How can an antibody hold on to a surface made largely of charged side chains and strand backbone? That is the problem posed by this site on a DUF4176 domain-containing protein from Bacillus. Acidic and basic groups lie among small hydrophobic patches, and any polar group that a binder buries needs a partner to replace the water it loses.

The target sequence is: MKVIVESIETKGENLFVVGNLKAYQVYGYLIDADVYFELGPSFKGRFYFPGEQEMSFSKAEKKIRELFTEQKGD

The starting antibody Fv is: VH: QVQLVQSGAEVKKPGASVKVSCKASGYSVTERSVHWVRQAPGQGLEWMGRINPFLGTAKYAPRLQDRVTMTRDTSTSTVYMELSSLRSEDTAVYYCARLDRLHNNYWGQGTTVTVSS VL: DVVMTQSPLSLPVTLGQPASISCKSSQSLESDQGYTYLNWFQQRPGQSPRRLIYWASNRDSGVPDRFSGSGSGTDFTLKISRVEAEDVGVYYCMQRLDNPVTFGQGTRLEIK

Backbone model:
């Protein structure tokens, strides 16, 4: 299985205190990626990962691969 | 076939702004990010940033982020790059491009912007 | 930022002879999936750039087989087995491992 991330976008909102801009609150990341399965099926997906403090192309590709290869160990 | 067609050459004075258009055909412009790359005369390629046309969100090269804005109009399948507070150093050919990490890359024909007094 | 360094910056070549261009990155361009996000572009005089090689060694469609790419990690090479007159131009390496997208300085190939 091959996962190729093409874009990573932040999702969040401006945080105001007493009418003044204080920070940009990041709630998560929107990821556009292409997913290719070994025998030929493929699709383009848009993924949302809430609660992440950081995101990179490598991290996003890893997280998306984990969605299709196994359940989390519970 | 995928094509990126840019607006025509521009001559500007220092301090002005320029807005270059890039019309996509042969695919839905919202499917892939569009990048902007410029090339000063006799110089190499400089990445300026990219826009995700579906969301309308952009990321800019840190060196330019104070002066560059990228927008889109999905109804006309067009993306735009606007550079403000022009200087003579901004004289360059400006390209829009798809720089997909796996899929084919496509480049516009380039737009010459000349900044002179 | 990932710094891309090309050598030589100027490459005069006799027609029919081989040419070799080096590109070095300041960090590995390998992904956890084992892909190497290194591209080579050709820019002919007066034209837009055109991708020749993606992922270090894969030739794009319509690119003559006299062009080949090799290397891994931080060291990459573009080779032209027999230079033709149409190969005159500037060649760039580019990384797509991470943003910002960065290019080598370019290598100007000329027929001497």
């Amino acid at each position: 299985m091959k996962v190729i991330v093409e874009s990573i976008e932040t999702k969040g909102e401006n945080l105001f205190v007493v009418g003044n801009l204080k920070a940009y609150q990041v709630y998560g990341y929107l990821i556009d990626a292409d997913v290719y399965f070994e025998l030929g099926p493929s699709f383009k997906g848009r993924f949302y990962f809430p609660g992440e403090q950081e995101m990179s192309f490598s991290k996003a590709e890893k997280k998306i691969r984990e969605l299709f290869t196994e359940q989390k160990g519970d | 076939q995928v094509q990126l067609v840019q607006s025509g050459a521009e001559v500007k004075k220092p301090g002005a702004s320029v807005k270059v258009s890039c019309k996509a055909s042969g695919y839905s412009v919202t499917e892939r990010s569009v990048h902007w790359v410029r090339q000063a005369p006799g110089q190499g390629l400089e990445w300026m940033g990219r826009i995700n046309p579906f969301l309308g969100t952009a990321k800019y090269a840190p060196r330019l982020q104070d002066r560059v804005t990228m927008t889109r109009d999905t109804s006309t399948s067009t993306v735009y790059m606007e550079l403000s507070s022009l200087r003579s150093e901004d004289t360059a050919v400006y390209y829009c491009a798809r720089l997909d990490r796996l899929h084919n890359n496509y480049w516009g024909q380039g737009t010459t912007v000349t900044v002179s007094s | 930022d990932v710094v891309m360094t090309q050598s030589p910056l100027s490459l005069p070549v006799t027609l029919g002879q081989p040419a070799s261009i080096s590109c070095k990155s300041s960090q590995s361009l390998e992904s956890d999936q084992g892909y190497t996000y290194l591209n080579w572009f050709q820019q002919r005089p007066g034209q837009s750039p055109r991708r020749l090689i993606y992922w270090a060694s894969n030739r794009d469609s319509g690119v003559p087989d006299r062009f080949s790419g090799s290397g891994s990690g931080t060291d990459f090479t573009l080779k032209i087995s027999r230079v033709e007159a149409e190969d005159v131009g500037v060649y760039y390496c580019m990384q797509r491992l991470d943003n910002p997208v960065t290019f080598g300085q370019g290598t100007r190939l000329e027929i001497k």

All structures and binding effects described here come from computer prediction, with none measured in a laboratory. H: and L: mark the antibody's heavy and light chains, target residues have no prefix, and numbering runs sequentially along each chain. Each design is built on and compared with the best one so far, called the template.

What happens when H:R50L is combined with L:L97I?

The design is predicted to bind worse, so neither change is kept. In CDR-H2, H:R50 hydrogen-bonds to the backbone of I8 and forms a salt bridge with E9, while L:L97 in CDR-L3 only grazes F57. A leucine side chain cannot make the arginine's polar bonds, a plausible cost, but the design has no reliable modelled placement and the two effects cannot be separated.

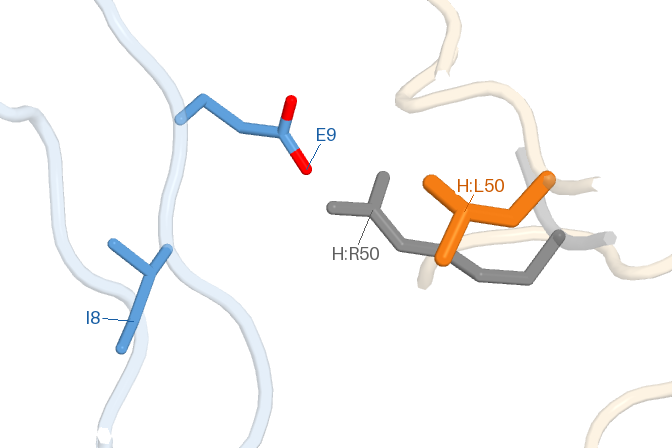
H:R50L is shown beside I8 and E9, with the old side chain gray, the new one orange and target residues blue. Dashes in these pictures mark polar contacts in a single prediction; the description keeps to bonds found in a majority of the models.

How does L:Y35I fare on its own?

Predicted binding is about the same, and the template stays. The CDR-L1 tyrosine rests against K2 and I4, whereas isoleucine keeps only K2. Nearby, L:D32 gains a salt bridge with R65 and L:W55 loses contact with K2, so gains and losses may roughly cancel.

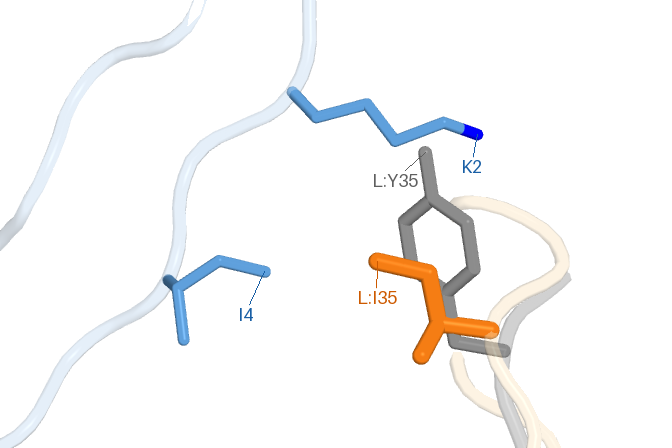
L:Y35I is shown with target residues K2 and I4.

What about H:L102P together with L:Q33L?

This is a far poorer predicted binder and is set aside. H:L102 in CDR-H3 lies against I4 and Y36. L:Q33 in CDR-L1 hydrogen-bonds to E61 and the V3 backbone while touching R65. The new contacts are uncertain, but proline could distort the heavy-chain loop, and leucine lacks glutamine's hydrogen-bonding amide.

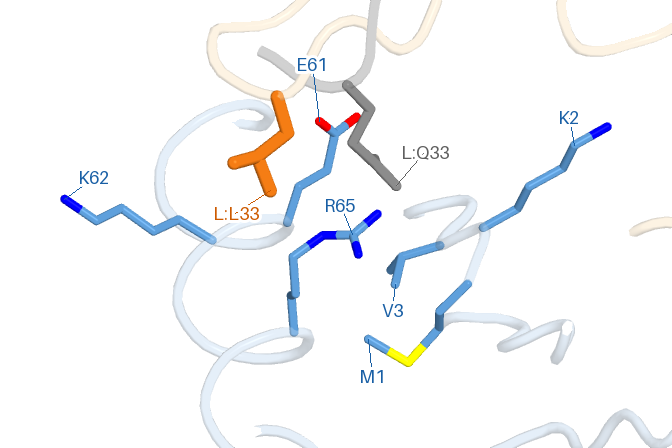
L:Q33L appears with nearby target residues, including V3, E61 and R65.

How do L:Q33D and L:L97V work as a pair?

The calculation strongly disfavors them, and the template is unchanged. Aspartate is shorter than glutamine and cannot donate its hydrogen bonds to V3 and E61, while valine trims a residue that hardly reaches F57. The first loss looks more serious in this template, though there is no dependable structure to confirm it.

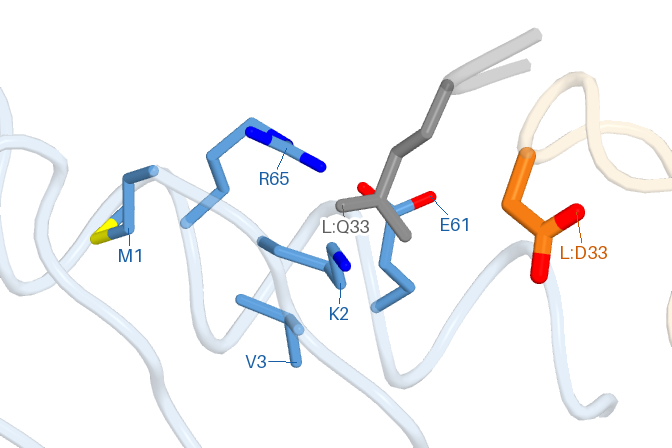
L:Q33D is drawn near K2, V3, E61 and R65.

What if CDR-L1 takes both L:Q33M and L:Y35W?

By the model, this design is much less likely to bind, and it is dropped. Methionine has roughly glutamine's reach without its polar bonds to V3 and E61, and tryptophan puts a larger ring where tyrosine meets K2 and I4. Lost bonds or crowding could be responsible, but the complex is too uncertain to tell.

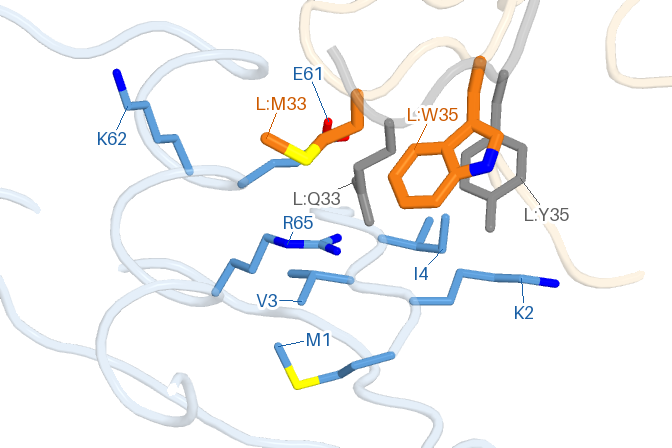
L:Q33M and L:Y35W are shown near K2, V3, I4, E61 and R65.

What comes of pairing H:R32W with H:R50H?

The pair is predicted to diminish binding and is not carried forward. H:R32 in CDR-H1 forms a salt bridge with D34 and leans on K44, while H:R50 engages I8 and E9. No clear binding arrangement emerges for the design. Replacing both arginines with largely neutral rings may leave those target acids without partners.

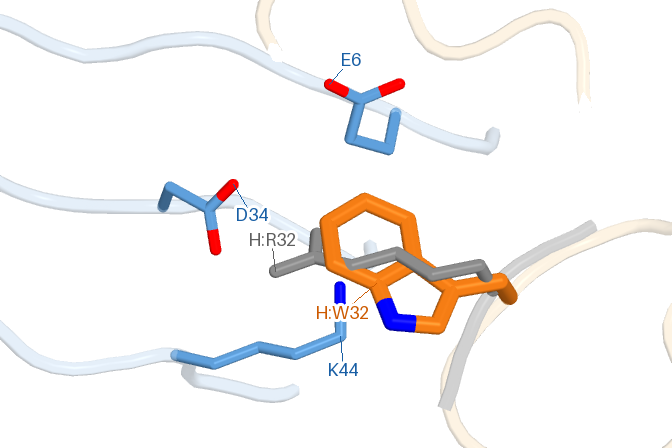
H:R32W is shown with E6, D34 and K44.

What does the single change H:L55N do?

It gives a poorer predicted binder, so leucine stays. This CDR-H2 side chain nestles against L30 and E9. Asparagine is similar in size but polar, which suggests that nonpolar contact matters here, although its own position cannot be assigned with confidence.

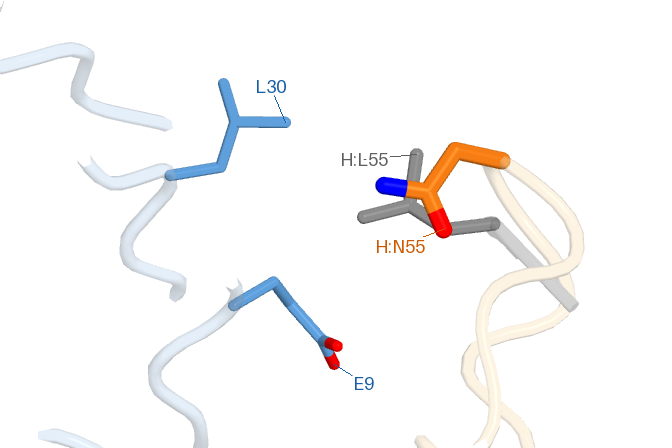
H:L55N appears beside E9 and L30.

How does H:R32W fare alongside H:F54Y?

The design is disfavored by the calculation and left behind. Tryptophan again removes the charge that pairs with D34, and tyrosine adds a hydroxyl to the CDR-H2 ring lying against R46. The resulting contacts are unresolved. H:R32W is a reasonable suspect, but it is never tested alone.

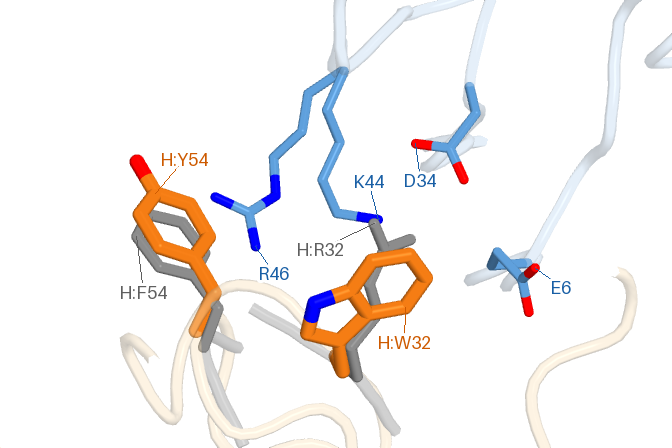
H:R32W and H:F54Y are drawn with E6, D34, K44 and R46.

What happens with H:N52G and L:Q33D together?

The design is predicted to bind better and becomes the template. In CDR-H2, H:N52 hydrogen-bonds to S7, E9 and D32, whereas glycine only brushes E9. However, the H:F54 backbone now bonds to E9 and H:P53 settles against S7, even as the salt bridge from H:R50 to E9 and the bond from H:H103 to Y36 disappear. Removing the side chain may let the loop's backbone fit around E9.

In the light chain, L:D33 gives up the bond to E61 but touches K2, bonds to the V3 backbone and forms a salt bridge with R65. This comparison alone cannot divide the credit.

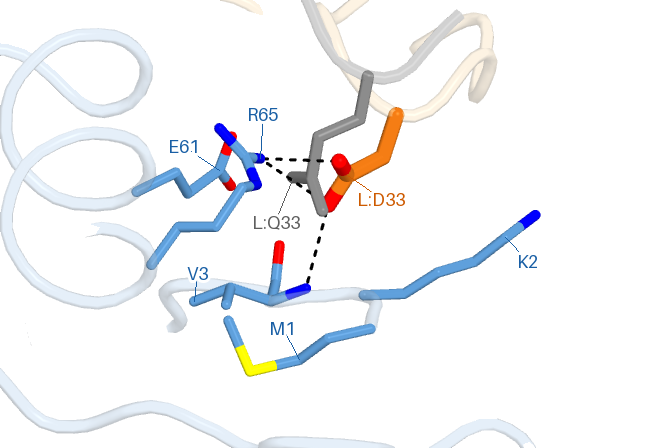
L:Q33D is shown among K2, V3, E61 and R65.

What is the effect of H:S33G with L:W55S?

By the model, the design is less likely to bind, and both changes are discarded. H:S33 in CDR-H1 lightly touches S7, as L:W55 in CDR-L2 does I4. Neither replacement keeps a consistent target contact, and H:H103 stops resting against E6. The original residues may help support neighboring loops.

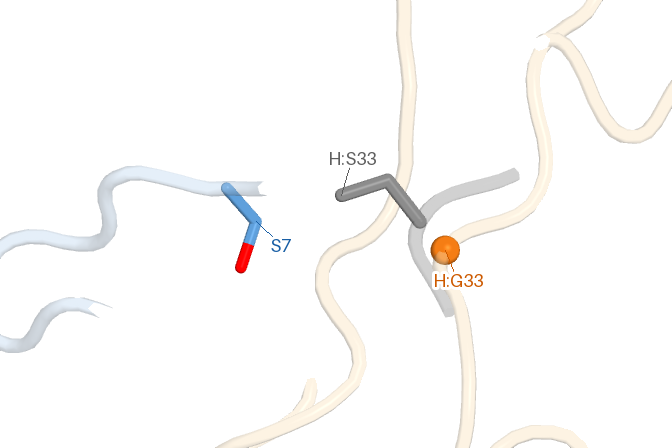
H:S33G is shown next to target residue S7.

What if H:G52N puts the asparagine back?

Predicted binding is far worse, so glycine remains. Glycine scarcely touches E9, and the asparagine version cannot be placed reliably on the target. Since nothing else differs, this isolates the value of H:G52 in this template. Its likely contribution is room or backbone freedom that lets neighboring residues engage E9.

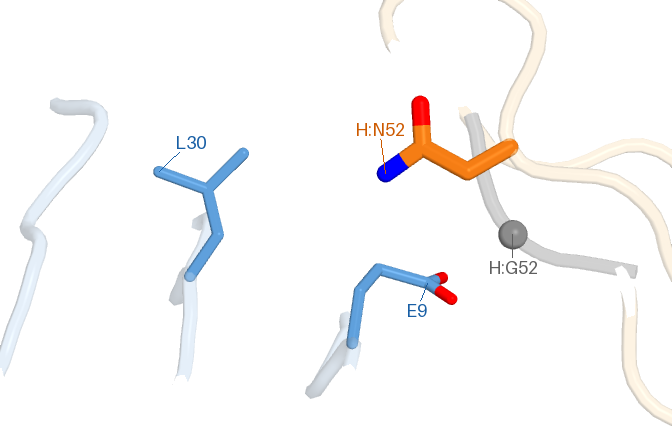
H:G52N is drawn with E9 and L30.

How does the combination of H:L55K and H:R101Q do?

It is strongly disfavored by the calculation and is not adopted. H:L55 lies against K11 and L30. H:R101 in CDR-H3 bonds to the V5 backbone, uses its own backbone to bond to E6, rests on F57 and pairs with E61. The new arrangement is uncertain, but glutamine cannot keep that salt bridge, and lysine may be repelled by K11.

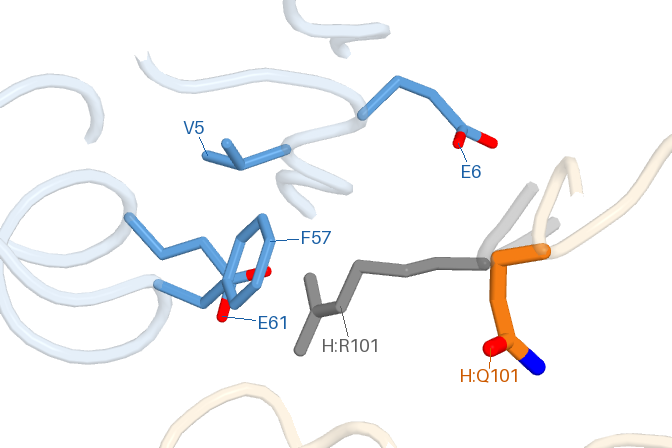
H:R101Q is laid onto the template's pose beside V5, E6, F57 and E61.

What follows from the adjacent changes H:G52T and H:P53A?

They make a much poorer predicted binder, and the template stands. Threonine puts a branched side chain in glycine's place near E9, while alanine removes the proline ring that meets S7. Either could upset the loop's shape, though no trustworthy complex is available to show how.

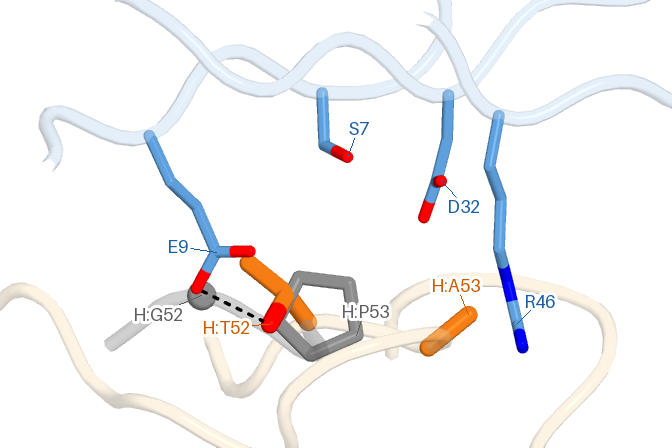
H:G52T and H:P53A appear with S7, E9, D32 and R46.

What about H:E31N combined with L:D98F?

The changes are predicted to diminish binding sharply and are dropped. H:E31 in CDR-H1 only skims D32 and K44, and L:D98 in CDR-L3 only skims S56 and F57. The design has no well-defined placement, and these faint contacts do not explain so large an effect.

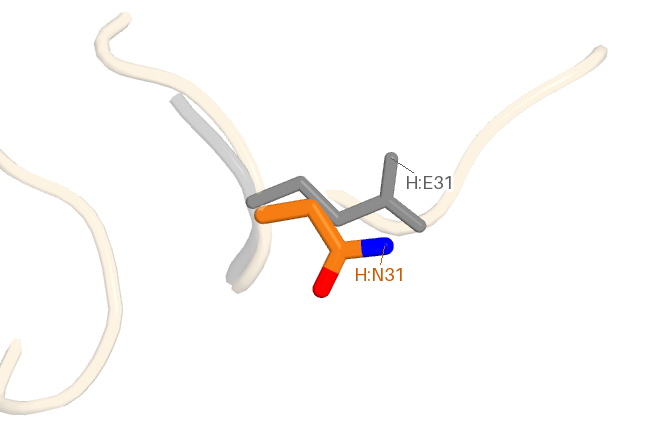
H:E31N is laid onto the template's pose, with no target residue close enough to be drawn.

What if L:D33Q puts the glutamine back?

This is a better predicted binder and becomes the template. Glutamine gives up aspartate's salt bridge with R65 but still touches that residue, bonds to the V3 backbone and regains the hydrogen bond to E61. Neighboring L:D32 takes over the pairing with R65, so the loop appears to satisfy both of these charges on the target helix. The template now differs from the start only by H:N52G, which points to glycine as the source of the earlier joint gain.

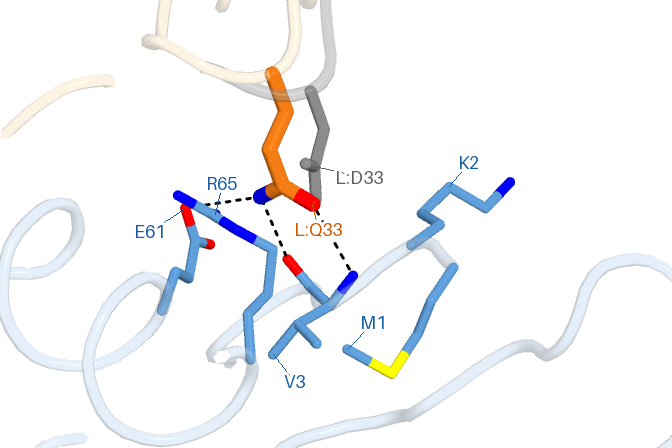
L:D33Q is shown near K2, V3, E61 and R65.

How does L:Y35I fare when joined by L:N99E?

The pair is predicted to boost binding, and both changes enter the template. Isoleucine only grazes K2 and I4, where tyrosine sits snugly, and glutamate in CDR-L3 lies against F57 as asparagine does. Elsewhere, L:Y37 gains a hydrogen bond to E61, H:P53 meets E9 and H:L55 meets K11, while H:E31 and H:R32 lose their bonds to K44 and D34, respectively. The antibody may be seated a little differently. L:Y35I makes little difference in the starting design, but neither change is isolated in this one.

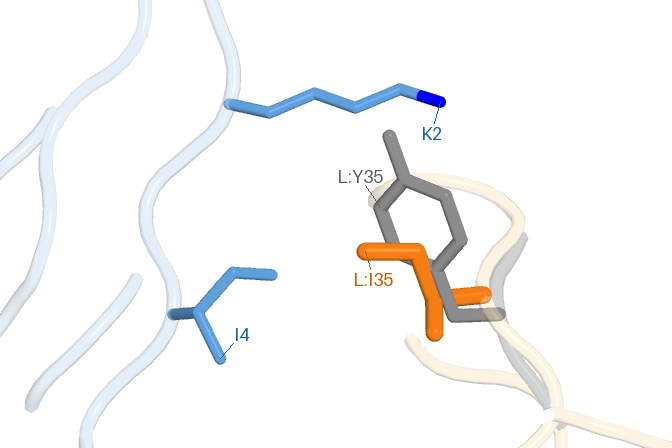
L:Y35I is drawn beside K2 and I4.

What does H:F54D do?

The design is predicted to bind about as well, so the template keeps phenylalanine. Aspartate preserves the backbone bond to E9 and the contacts with L30 and R46, and adds a salt bridge with R46. It also brings negative charge close to E9 and D32, which may offset that attraction.

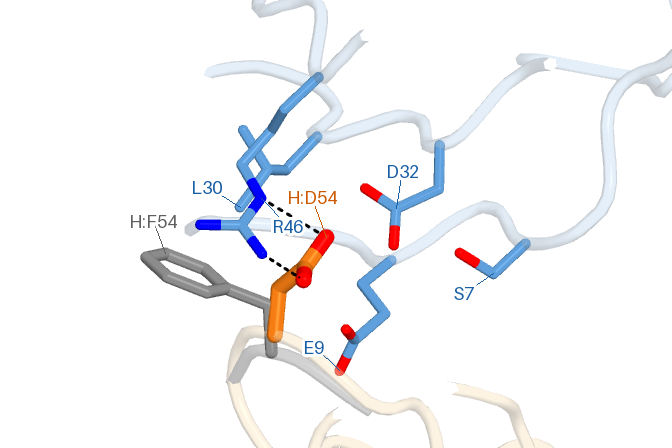
H:F54D is shown with S7, E9, L30, D32 and R46.

Which design comes out best overall?

The one carrying H:N52G, L:Y35I and L:N99E is a far better predicted binder than the start, and its interface is modelled with confidence.

Its sequence is: VH: QVQLVQSGAEVKKPGASVKVSCKASGYSVTERSVHWVRQAPGQGLEWMGRIGPFLGTAKYAPRLQDRVTMTRDTSTSTVYMELSSLRSEDTAVYYCARLDRLHNNYWGQGTTVTVSS VL: DVVMTQSPLSLPVTLGQPASISCKSSQSLESDQGITYLNWFQQRPGQSPRRLIYWASNRDSGVPDRFSGSGSGTDFTLKISRVEAEDVGVYYCMQRLDEPVTFGQGTRLEIK

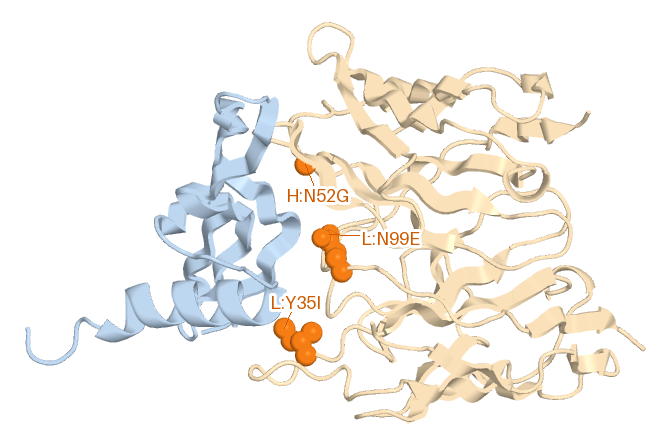
The whole final complex shows the target in pale blue, the binder in pale orange and side chains that differ from the start as orange spheres.

So what does this target want from a binder?

The predictions favor meeting its strand glutamates with backbone hydrogen bonds. H:F54 through H:T57 surround E9, with glycine preferred at H:52, and H:R101 through H:H103 do the same for E6. The target's own backbone is met by long polar side chains: H:R50 at I8, H:R101 at V5 and L:Q33 at V3. On the helix, E61 takes the donors H:R101, L:Q33 and L:Y37, while R65 pairs with acidic L:D32. Nonpolar contact comes from H:L55 on L30, H:L102 on I4 and Y36, and L:W55 on I4.

The calculations tolerate isoleucine at L:35 and aspartate at H:54, so neither position seems to need a ring. They disfavor asparagine at H:52 or H:55 and prefer glutamine to aspartate at L:33. Designs that remove the interface arginines, put proline at H:102 or make L:33 hydrophobic are also disfavored, though that evidence comes from paired changes. On a surface of such mixed charge, the predictions favor a side chain that suits all its neighbors, and a new salt bridge alone is no assurance of a gain.